Client: How does a small helical binder grip a site made mostly of strands, where nonpolar side chains and backbone groups lie among acids and arginines? The target is a DUF2808 domain-containing protein from Cyanophyceae.

Target sequence: MIAGLSGIWLGSMALGGIARAVEVGDGSHRFEHPPALENISSSSHETGNWHDTHFFTIRLPKDAGEPLARVDIELQAPEMSPERSLEYQTNDSESFLGTQDNPGDSIDLASVSQNPNDGVVSVVFDTPISPGETVTLALSPERNPGMPGLYDFSVTAYADEDGQTGQVIGLDRLRLYGD

Starting minibinder: SRVDEAVREVKELMKVAKKEEFWDQMNEIVEANGFSPLPERLKPFILQMFEQNPEALLISLRSFLEAMEEEAKQ

A model of the two together, with the target as the first chain:
Amino acid sequence: MIAGLSGIWLGSMALGGIARAVEVGDGSHRFEHPPALENISSSSHETGNWHDTHFFTIRLPKDAGEPLARVDIELQAPEMSPERSLEYQTNDSESFLGTQDNPGDSIDLASVSQNPNDGVVSVVFDTPISPGETVTLALSPERNPGMPGLYDFSVTAYADEDGQTGQVIGLDRLRLYGD
Amino acid sequence: SRVDEAVREVKELMKVAKKEEFWDQMNEIVEANGFSPLPERLKPFILQMFEQNPEALLISLRSFLEAMEEEAKQ
């Protein structure tokens, strides 16, 4: 007779979803079909600009399998570059659905931080982005780099806010012009 | 366009290439279409996308080659 086990099982089943999540491996979620970085752009494209905005547009496919919780952005500077990192004014960061040219609703961000050691910017959405959406991150550097040229960025997406394993979703080049 | 041709050829390469050979073979295609090879510092990101996000790899490659075309006009 298993009636008593059924009662205990129901109490444990209040946490049953957690048990299935723990069984999925190392406790991290992965996109079945990951997002893609569509574009990186700038409002000015001018070296040394104190008022520029860098836009990172990401498309999350309808069959992603997981919502988008966090995005990490890293400038991949050449070893000999005098501008090996950018400092972002992380409190000024914004996000919205759509693209720079066709913006939709604003998206609340839970946090934006920049690691002082490697310059990686981590953007955490207040509510993870649903599959099928396009999202644009708007990051404001304190000042654009001073050297004209191409600035390569790598972008990594996470299905978990505190995930250890991300999936690279793109590389793109931001061109800055001198004057 | 030579960007379109390079991307198409890399897409075909992705169907048959092994990870260990992809970086060099991709850059051979890139150079054959008149572009500079991608910087070595990007190799780990390209190889991860080759394994885990090939659609994003092709988008990224197109963007890089388009940027190279624009730079060449300078």
């Amino acid at each position: 007779m298993i009636a008593g086990l059924s009662g205990i099982w129901l109490g444990s089943m209040a946490l049953g979803g957690i048990a299935r999540a723990v069984e999925v491996g190392d406790g991290s979620h992965r996109f079945e079909h990951p997002p893609a970085l569509e574009n990186i752009s700038s409002s000015s494209h001018e070296t040394g600009n104190w008022h520029d905005t860098h836009f990172f547009t990401i498309r999350l496919p309808k069959d992603a399998g997981e919502p988008l919780a966090r995005v990490d952005i890293e400038l991949q500077a050449p070893e000999m570059s005098p501008e090996r990192s950018l400092e972002y004014q992380t409190n000024d960061s914004e996000s919205f659905l759509g693209t720079q040219d066709n913006p939709g609703d604003s998206i609340d961000l839970a946090s934006v931080s920049q690691n002082p050691n490697d310059g990686v910017v981590s953007v955490v959405f207040d509510t993870p982005i649903s599959p099928g959406e396009t999202v644009t991150l708007a990051l404001s550097p304190e000042r654009n780099p001073g050297m004209p040229g191409l600035y390569d960025f790598s972008v990594t997406a996470y299905a978990d806010e505190d995930g250890q394993t991300g999936q690279v979703i793109g590389l793109d080049r931001l061109r800055l012009y001198g004057d | 366009s030579r960007v379109d041709e390079a991307v198409r050829e890399v897409k075909e390469l992705m169907k048959v290439a092994k990870k260990e050979e992809f970086w060099d073979q991709m850059n051979e295609i890139v150079e054959a279409n008149g572009f500079s090879p991608l910087p070595e510092r990007l190799k780990p990101f390209i190889l991860q996308m080759f394994e885990q996000n090939p659609e994003a790899l092709l988008i990224s490659l197109r963007s890089f080659l388009e940027a190279m075309e624009e730079e060449a006009k300078q």

Consultant: It has to cover the greasy parts while finding partners for the polar groups it buries. All structures and binding effects here come from computation, not measurement. At the start, the binder's third and fourth helices lie across the target's V168 to R173 strand. Each round is compared with the working design, the best so far.

Client: Does the binder hold the target less or more avidly with F64→Q?

Consultant: Less avidly, by prediction. The binder's F64, in helix 4, lies against target D152, L171, D172 and R173. Glutamine hydrogen-bonds to D152, R173 and the L171 backbone, but those bonds apparently do not repay the lost nonpolar cover.

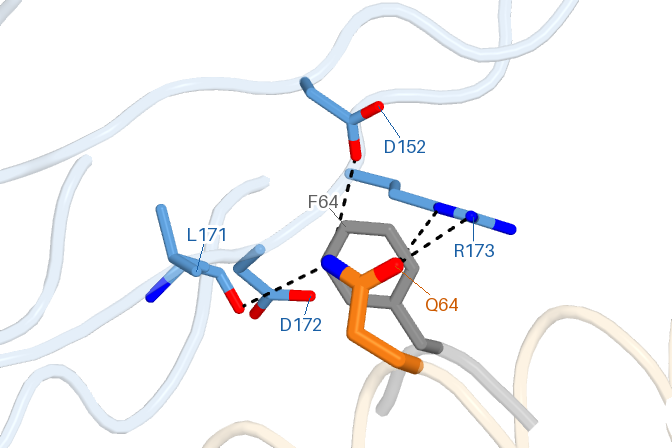
F64→Q beside target D152, L171, D172 and R173, with the old side chain gray, the new one orange and target residues blue. Dashes in these pictures mark polar contacts in a single prediction; only those that persist from model to model count as bonds in the text.

Client: Does P39→D/E70→D make it stickier?

Consultant: No, it is modelled as less sticky. Loop residue P39 and helix 4's E70 only graze the target, and neither aspartate makes lasting contact. Binder R41 loses its bonds to target Q76 and D152, so the harm may be indirect.

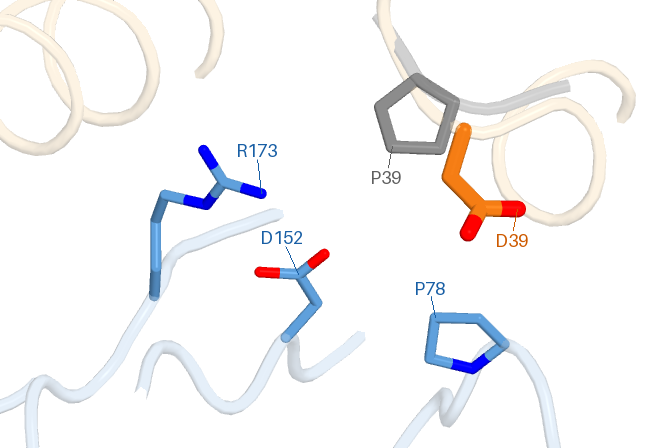
P39→D with target P78, D152 and R173.

Client: Is binding lost with R41→H?

Consultant: Yes, predicted binding declines. In helix 3, R41 forms a salt bridge with target D152, although it also sits near the like-charged R173. Histidine keeps the hydrogen bond to the target's Q76 backbone, but trades the bridge for a hydrogen bond and no longer reaches A77, which may explain the decline.

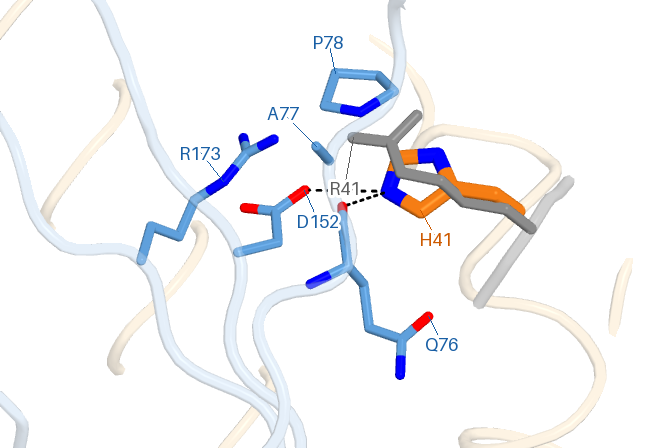
R41→H with target Q76, A77, P78, D152 and R173.

Client: Is the R41→Y/Q52→E variant less or more avid?

Consultant: More avid in the prediction, and it becomes the working design. Tyrosine rests against target Q76 and A77 and hydrogen-bonds to D152, without placing a positive charge near R173. Further along helix 3, Q52 hardly meets the target, whereas glutamate forms a salt bridge with its R30. Either change could supply the gain.

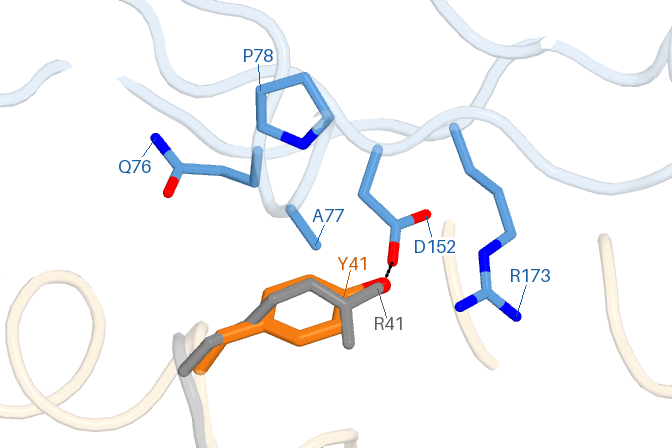
R41→Y with target Q76, A77, P78, D152 and R173.

Client: Does Q48→W/S60→M make it stickier?

Consultant: No, far less sticky by prediction, with no reliable bound arrangement. Binder Q48 in helix 3 and S60 in helix 4 normally hydrogen-bond to the target backbone at V168 and L171. Bulkier replacements plausibly disrupt that close fit, but their effects cannot be separated.

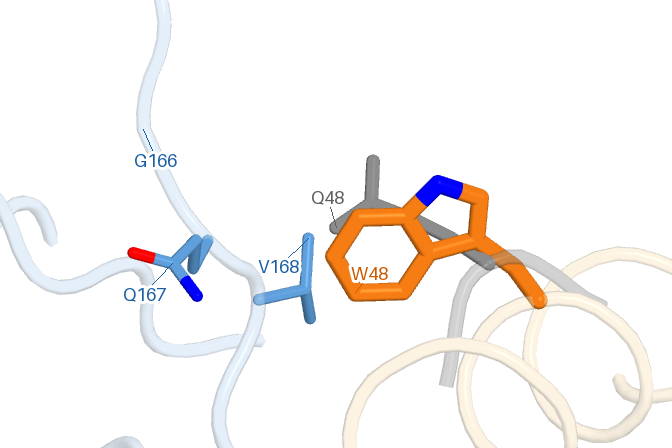
Q48→W with target G166, Q167 and V168.

Client: Is binding lost with L42→F/N53→F?

Consultant: Yes, computed binding falls sharply. In helix 3, F42 still touches target L171 but exchanges Q76 for D152. Loop residue N53 hydrogen-bonds to the target backbone at P35 and V168, which a phenyl ring cannot do. Binder Q48 also loses its backbone bond and A56 its contacts, suggesting a wider disturbance.

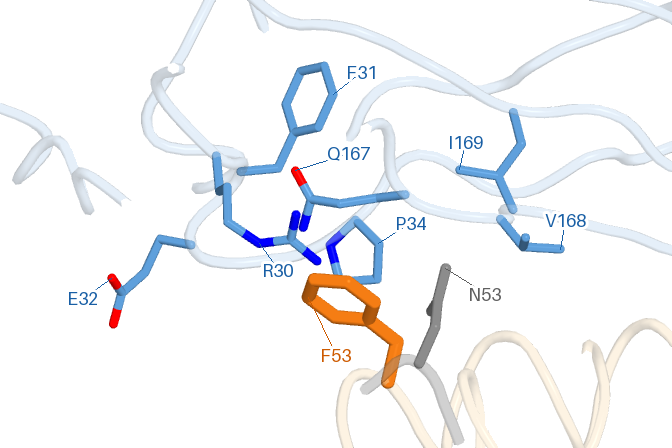
N53→F with target R30, P34, Q167, V168 and I169.

Client: Does F45→L/S63→Y bind less or more avidly?

Consultant: Much less avidly, the prediction says. In helix 3, leucine keeps F45's contacts with target Q76, V168 and L171 but misses S154. In helix 4, tyrosine reaches the target's E38 backbone, beyond the serine's range. Meanwhile binder Q48 and E52 lose their partners, which may outweigh the new bond.

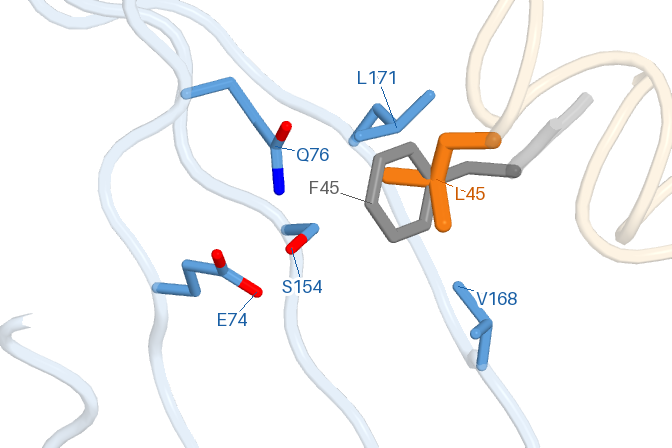
F45→L with target Q76, S154, V168 and L171.

Client: Does Y41→T/E71→I make it stickier?

Consultant: No, it is expected to be far less sticky. Threonine only brushes target Q76, giving up the tyrosine's hold on A77 and D152. Isoleucine in helix 4 keeps E71's contact with target L150 and adds R175, but cannot pair with its charge. The shortened reach at 41 is a plausible cause, though not isolated.

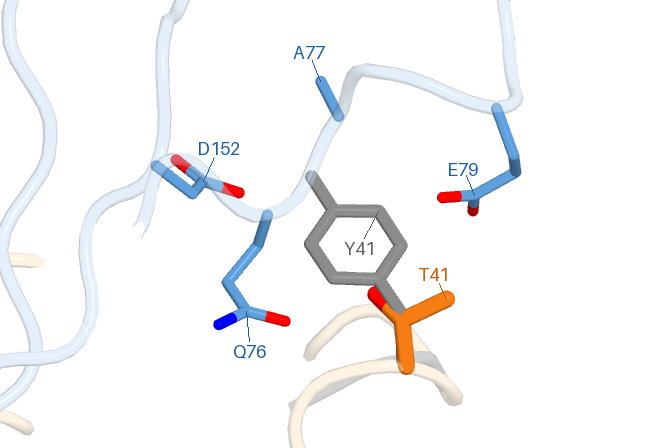
Y41→T with target Q76, A77, E79 and D152.

Client: Is binding lost with A67→S?

Consultant: No, predicted binding improves, and S67 joins the working design. Both side chains sit against target R173 from helix 4, and binder E71 gains a salt bridge with target R175. A small polar group may suit these charged surroundings, but serine's own contacts do not explain the gain.

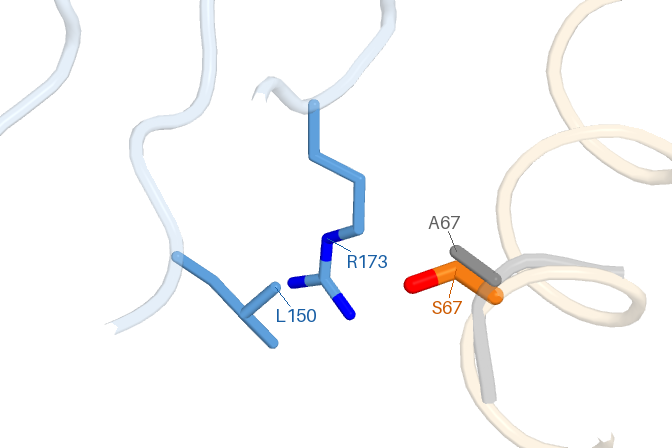
A67→S with target L150 and R173.

Client: Is M49→Q less or more avid?

Consultant: Far less avid as modelled, and no dependable complex emerges. Helix 3's M49 lies over target V168, G170 and L171. Glutamine has similar length, but its polar amide is probably a poor match for that nonpolar patch.

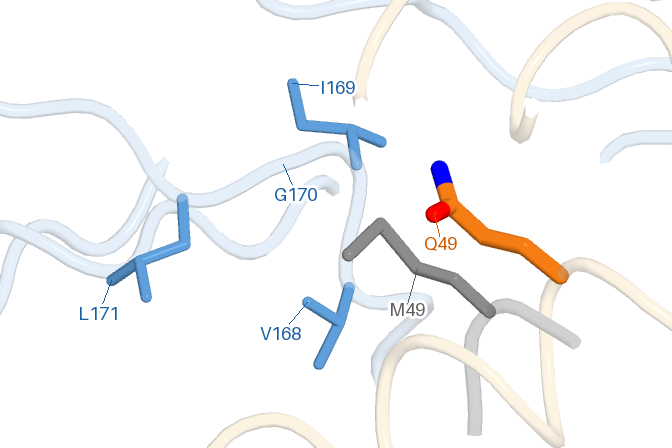
M49→Q with target V168, I169, G170 and L171.

Client: Does F64→D/E71→A make it stickier?

Consultant: No, much less sticky by prediction. Aspartate forms a salt bridge with target R173, but sits near the like-charged D152 and leaves L171. Alanine gives up the bridge to target R175. Repulsion, lost cover and the missing bridge could all contribute.

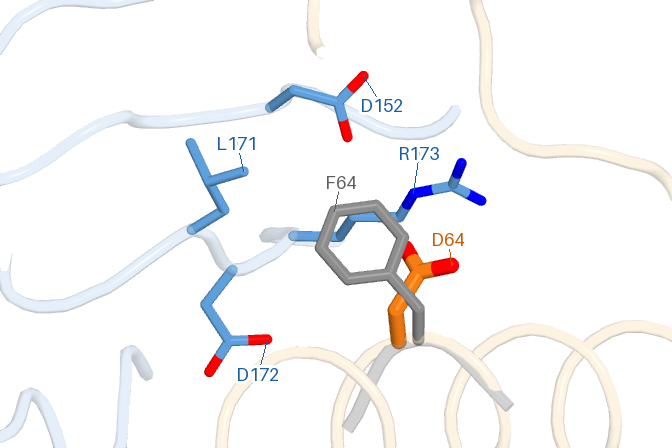
F64→D with target D152, L171, D172 and R173.

Client: Is binding lost with E55→R?

Consultant: No, it is roughly preserved in the prediction, and the working design keeps E55. This helix 4 position goes from a salt bridge with target R59 to a like-charge encounter. That pair seems to matter little, perhaps because water screens it.

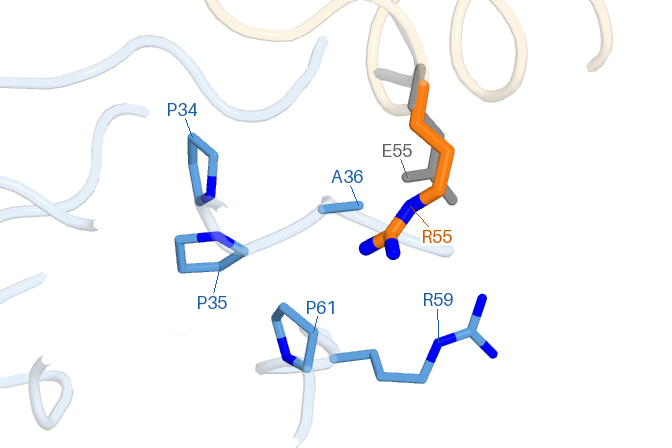
E55→R with target P34, P35, A36, R59 and P61.

Client: Does Q48→D/E52→R bind less or more avidly?

Consultant: Far less avidly, as computed. The shorter aspartate loses the backbone bond to target V168 and scarcely touches it. Arginine replaces the salt bridge to target R30 with a clash of positive charges. Both look costly, though their shares are unknown.

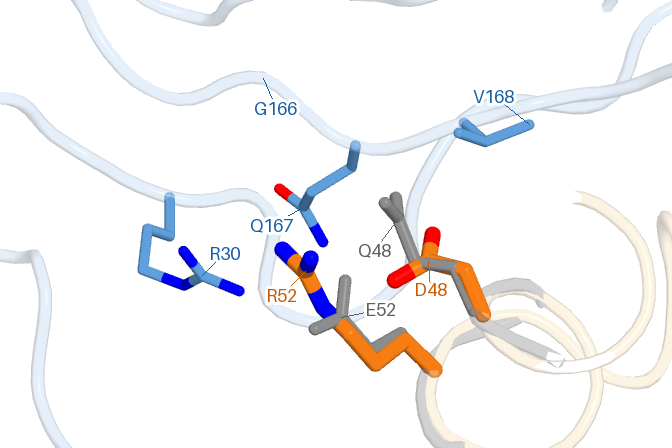
Q48→D/E52→R with target R30, G166, Q167 and V168.

Client: Does M49→L/S60→M make it stickier?

Consultant: No, it is predicted to be much less sticky. Branched leucine touches target V168 and I169 but leaves G170 and L171. Methionine at 60 touches target L171 without serine's backbone bond. Binder Y41, F45 and I46 also lose contacts, so greasiness apparently cannot substitute for fit.

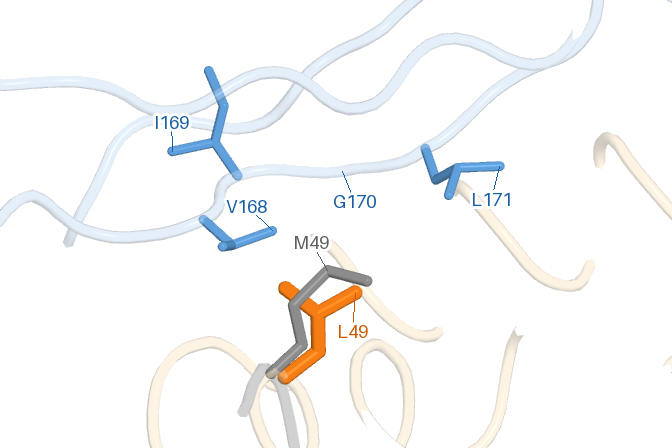
M49→L with target V168, I169, G170 and L171.

Client: Is binding lost with F64→L?

Consultant: No, modelled binding is about unchanged, and F64 stays. Leucine retains target D172 and R173 while releasing L171 and D152, and binder L42 picks up the latter. Set beside glutamine and aspartate, this suggests that nonpolar bulk matters more here than an aromatic ring.

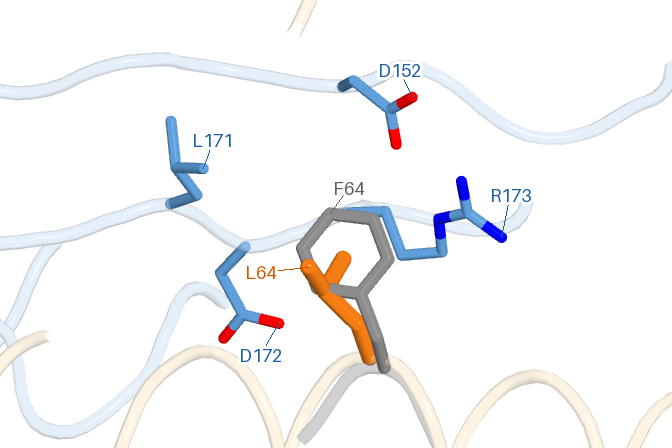
F64→L with target D152, L171, D172 and R173.

Client: Is F45→L/Q48→E less or more avid?

Consultant: Less avid, by prediction. Leucine loses target S154 and V168. Glutamate still touches V168 but loses the backbone bond, probably because it lacks glutamine's amide donor. Neither change is tested alone.

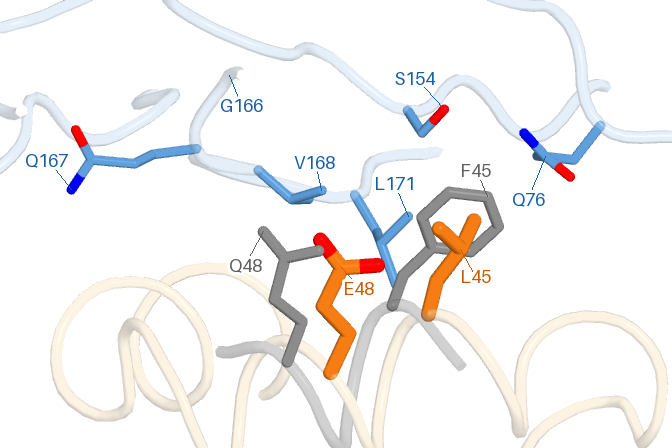
F45→L/Q48→E with target Q76, S154, G166, Q167, V168 and L171.

Client: Does S60→I/S67→K make it stickier?

Consultant: No, far less sticky in the prediction, with no trustworthy placement on the target. Isoleucine removes the hydroxyl facing the target's L171 backbone, and lysine could bring a positive charge near its R173. Every replacement of binder S60 fares badly, though always alongside another change.

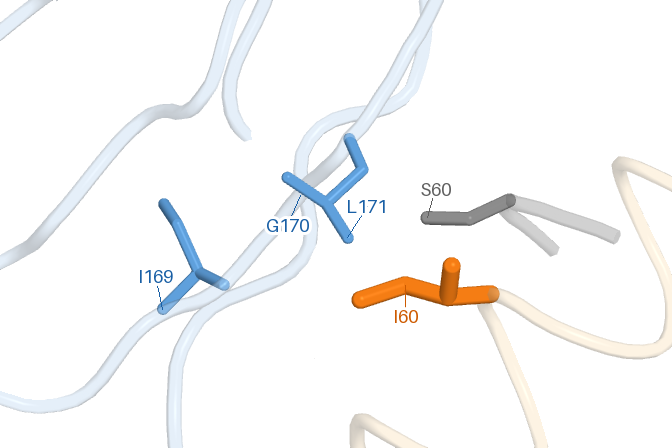
S60→I with target I169, G170 and L171.

Client: Is binding lost with W23→Y/S63→K?

Consultant: No, binding is predicted to gain, and both changes enter the working design. Position 23, in helix 2, makes no lasting target contact either way. S63 by now hydrogen-bonds to target D172, while lysine forms a salt bridge there and also hydrogen-bonds to target N39. Lysine is the likelier contributor, but an indirect effect of Y23 remains possible.

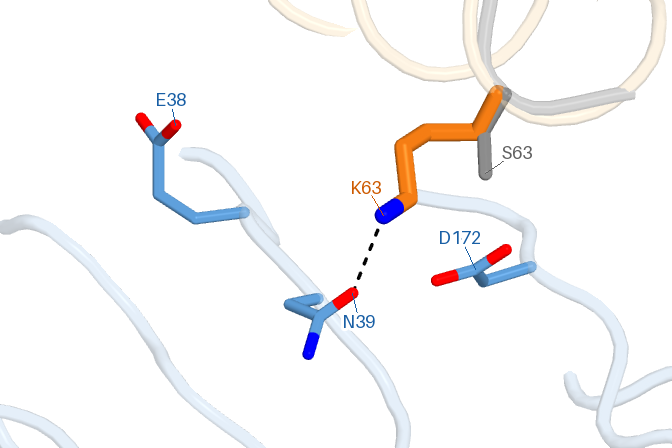
S63→K with target E38, N39 and D172.

Client: Which design comes out best overall?

Consultant: The one carrying W23→Y/R41→Y/Q52→E/S63→K/A67→S. It is predicted to bind far better than the start, with a confidently modelled interface.

Its sequence is: SRVDEAVREVKELMKVAKKEEFYDQMNEIVEANGFSPLPEYLKPFILQMFEENPEALLISLRKFLESMEEEAKQ

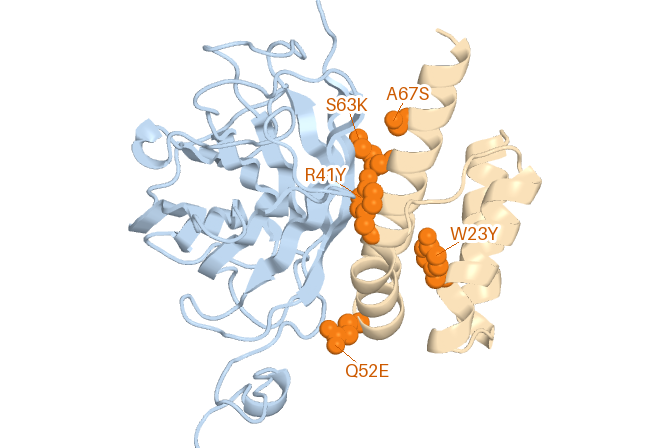
The whole final complex, with the target pale blue, the binder pale orange and side chains that differ from the start as orange spheres.

Client: So what does this target want from a binder?

Consultant: The predictions favor a well-fitted nonpolar core around target V168 and L171, supplied by binder L42, F45, I46 and M49, with phenylalanine or leucine at 64. They also favor keeping Q48, N53 and S60, whose polar side chains can bond to the target's backbone.

Around that core, the preferred binder residues are tyrosine at 41 facing D152, glutamate at 52 facing R30, lysine at 63 facing D172, serine at 67 beside R173 and glutamate at 71 facing R175. Several of these preferences rest on paired changes, and the charge at 55 seems to matter little.

The predictions argue against polar replacements at 49 or 64, shorter side chains at 41 or 45, and bulky or acidic substitutes for the backbone-bonding residues. A new hydrogen bond or salt bridge seems worth having only when the core and those backbone bonds stay intact.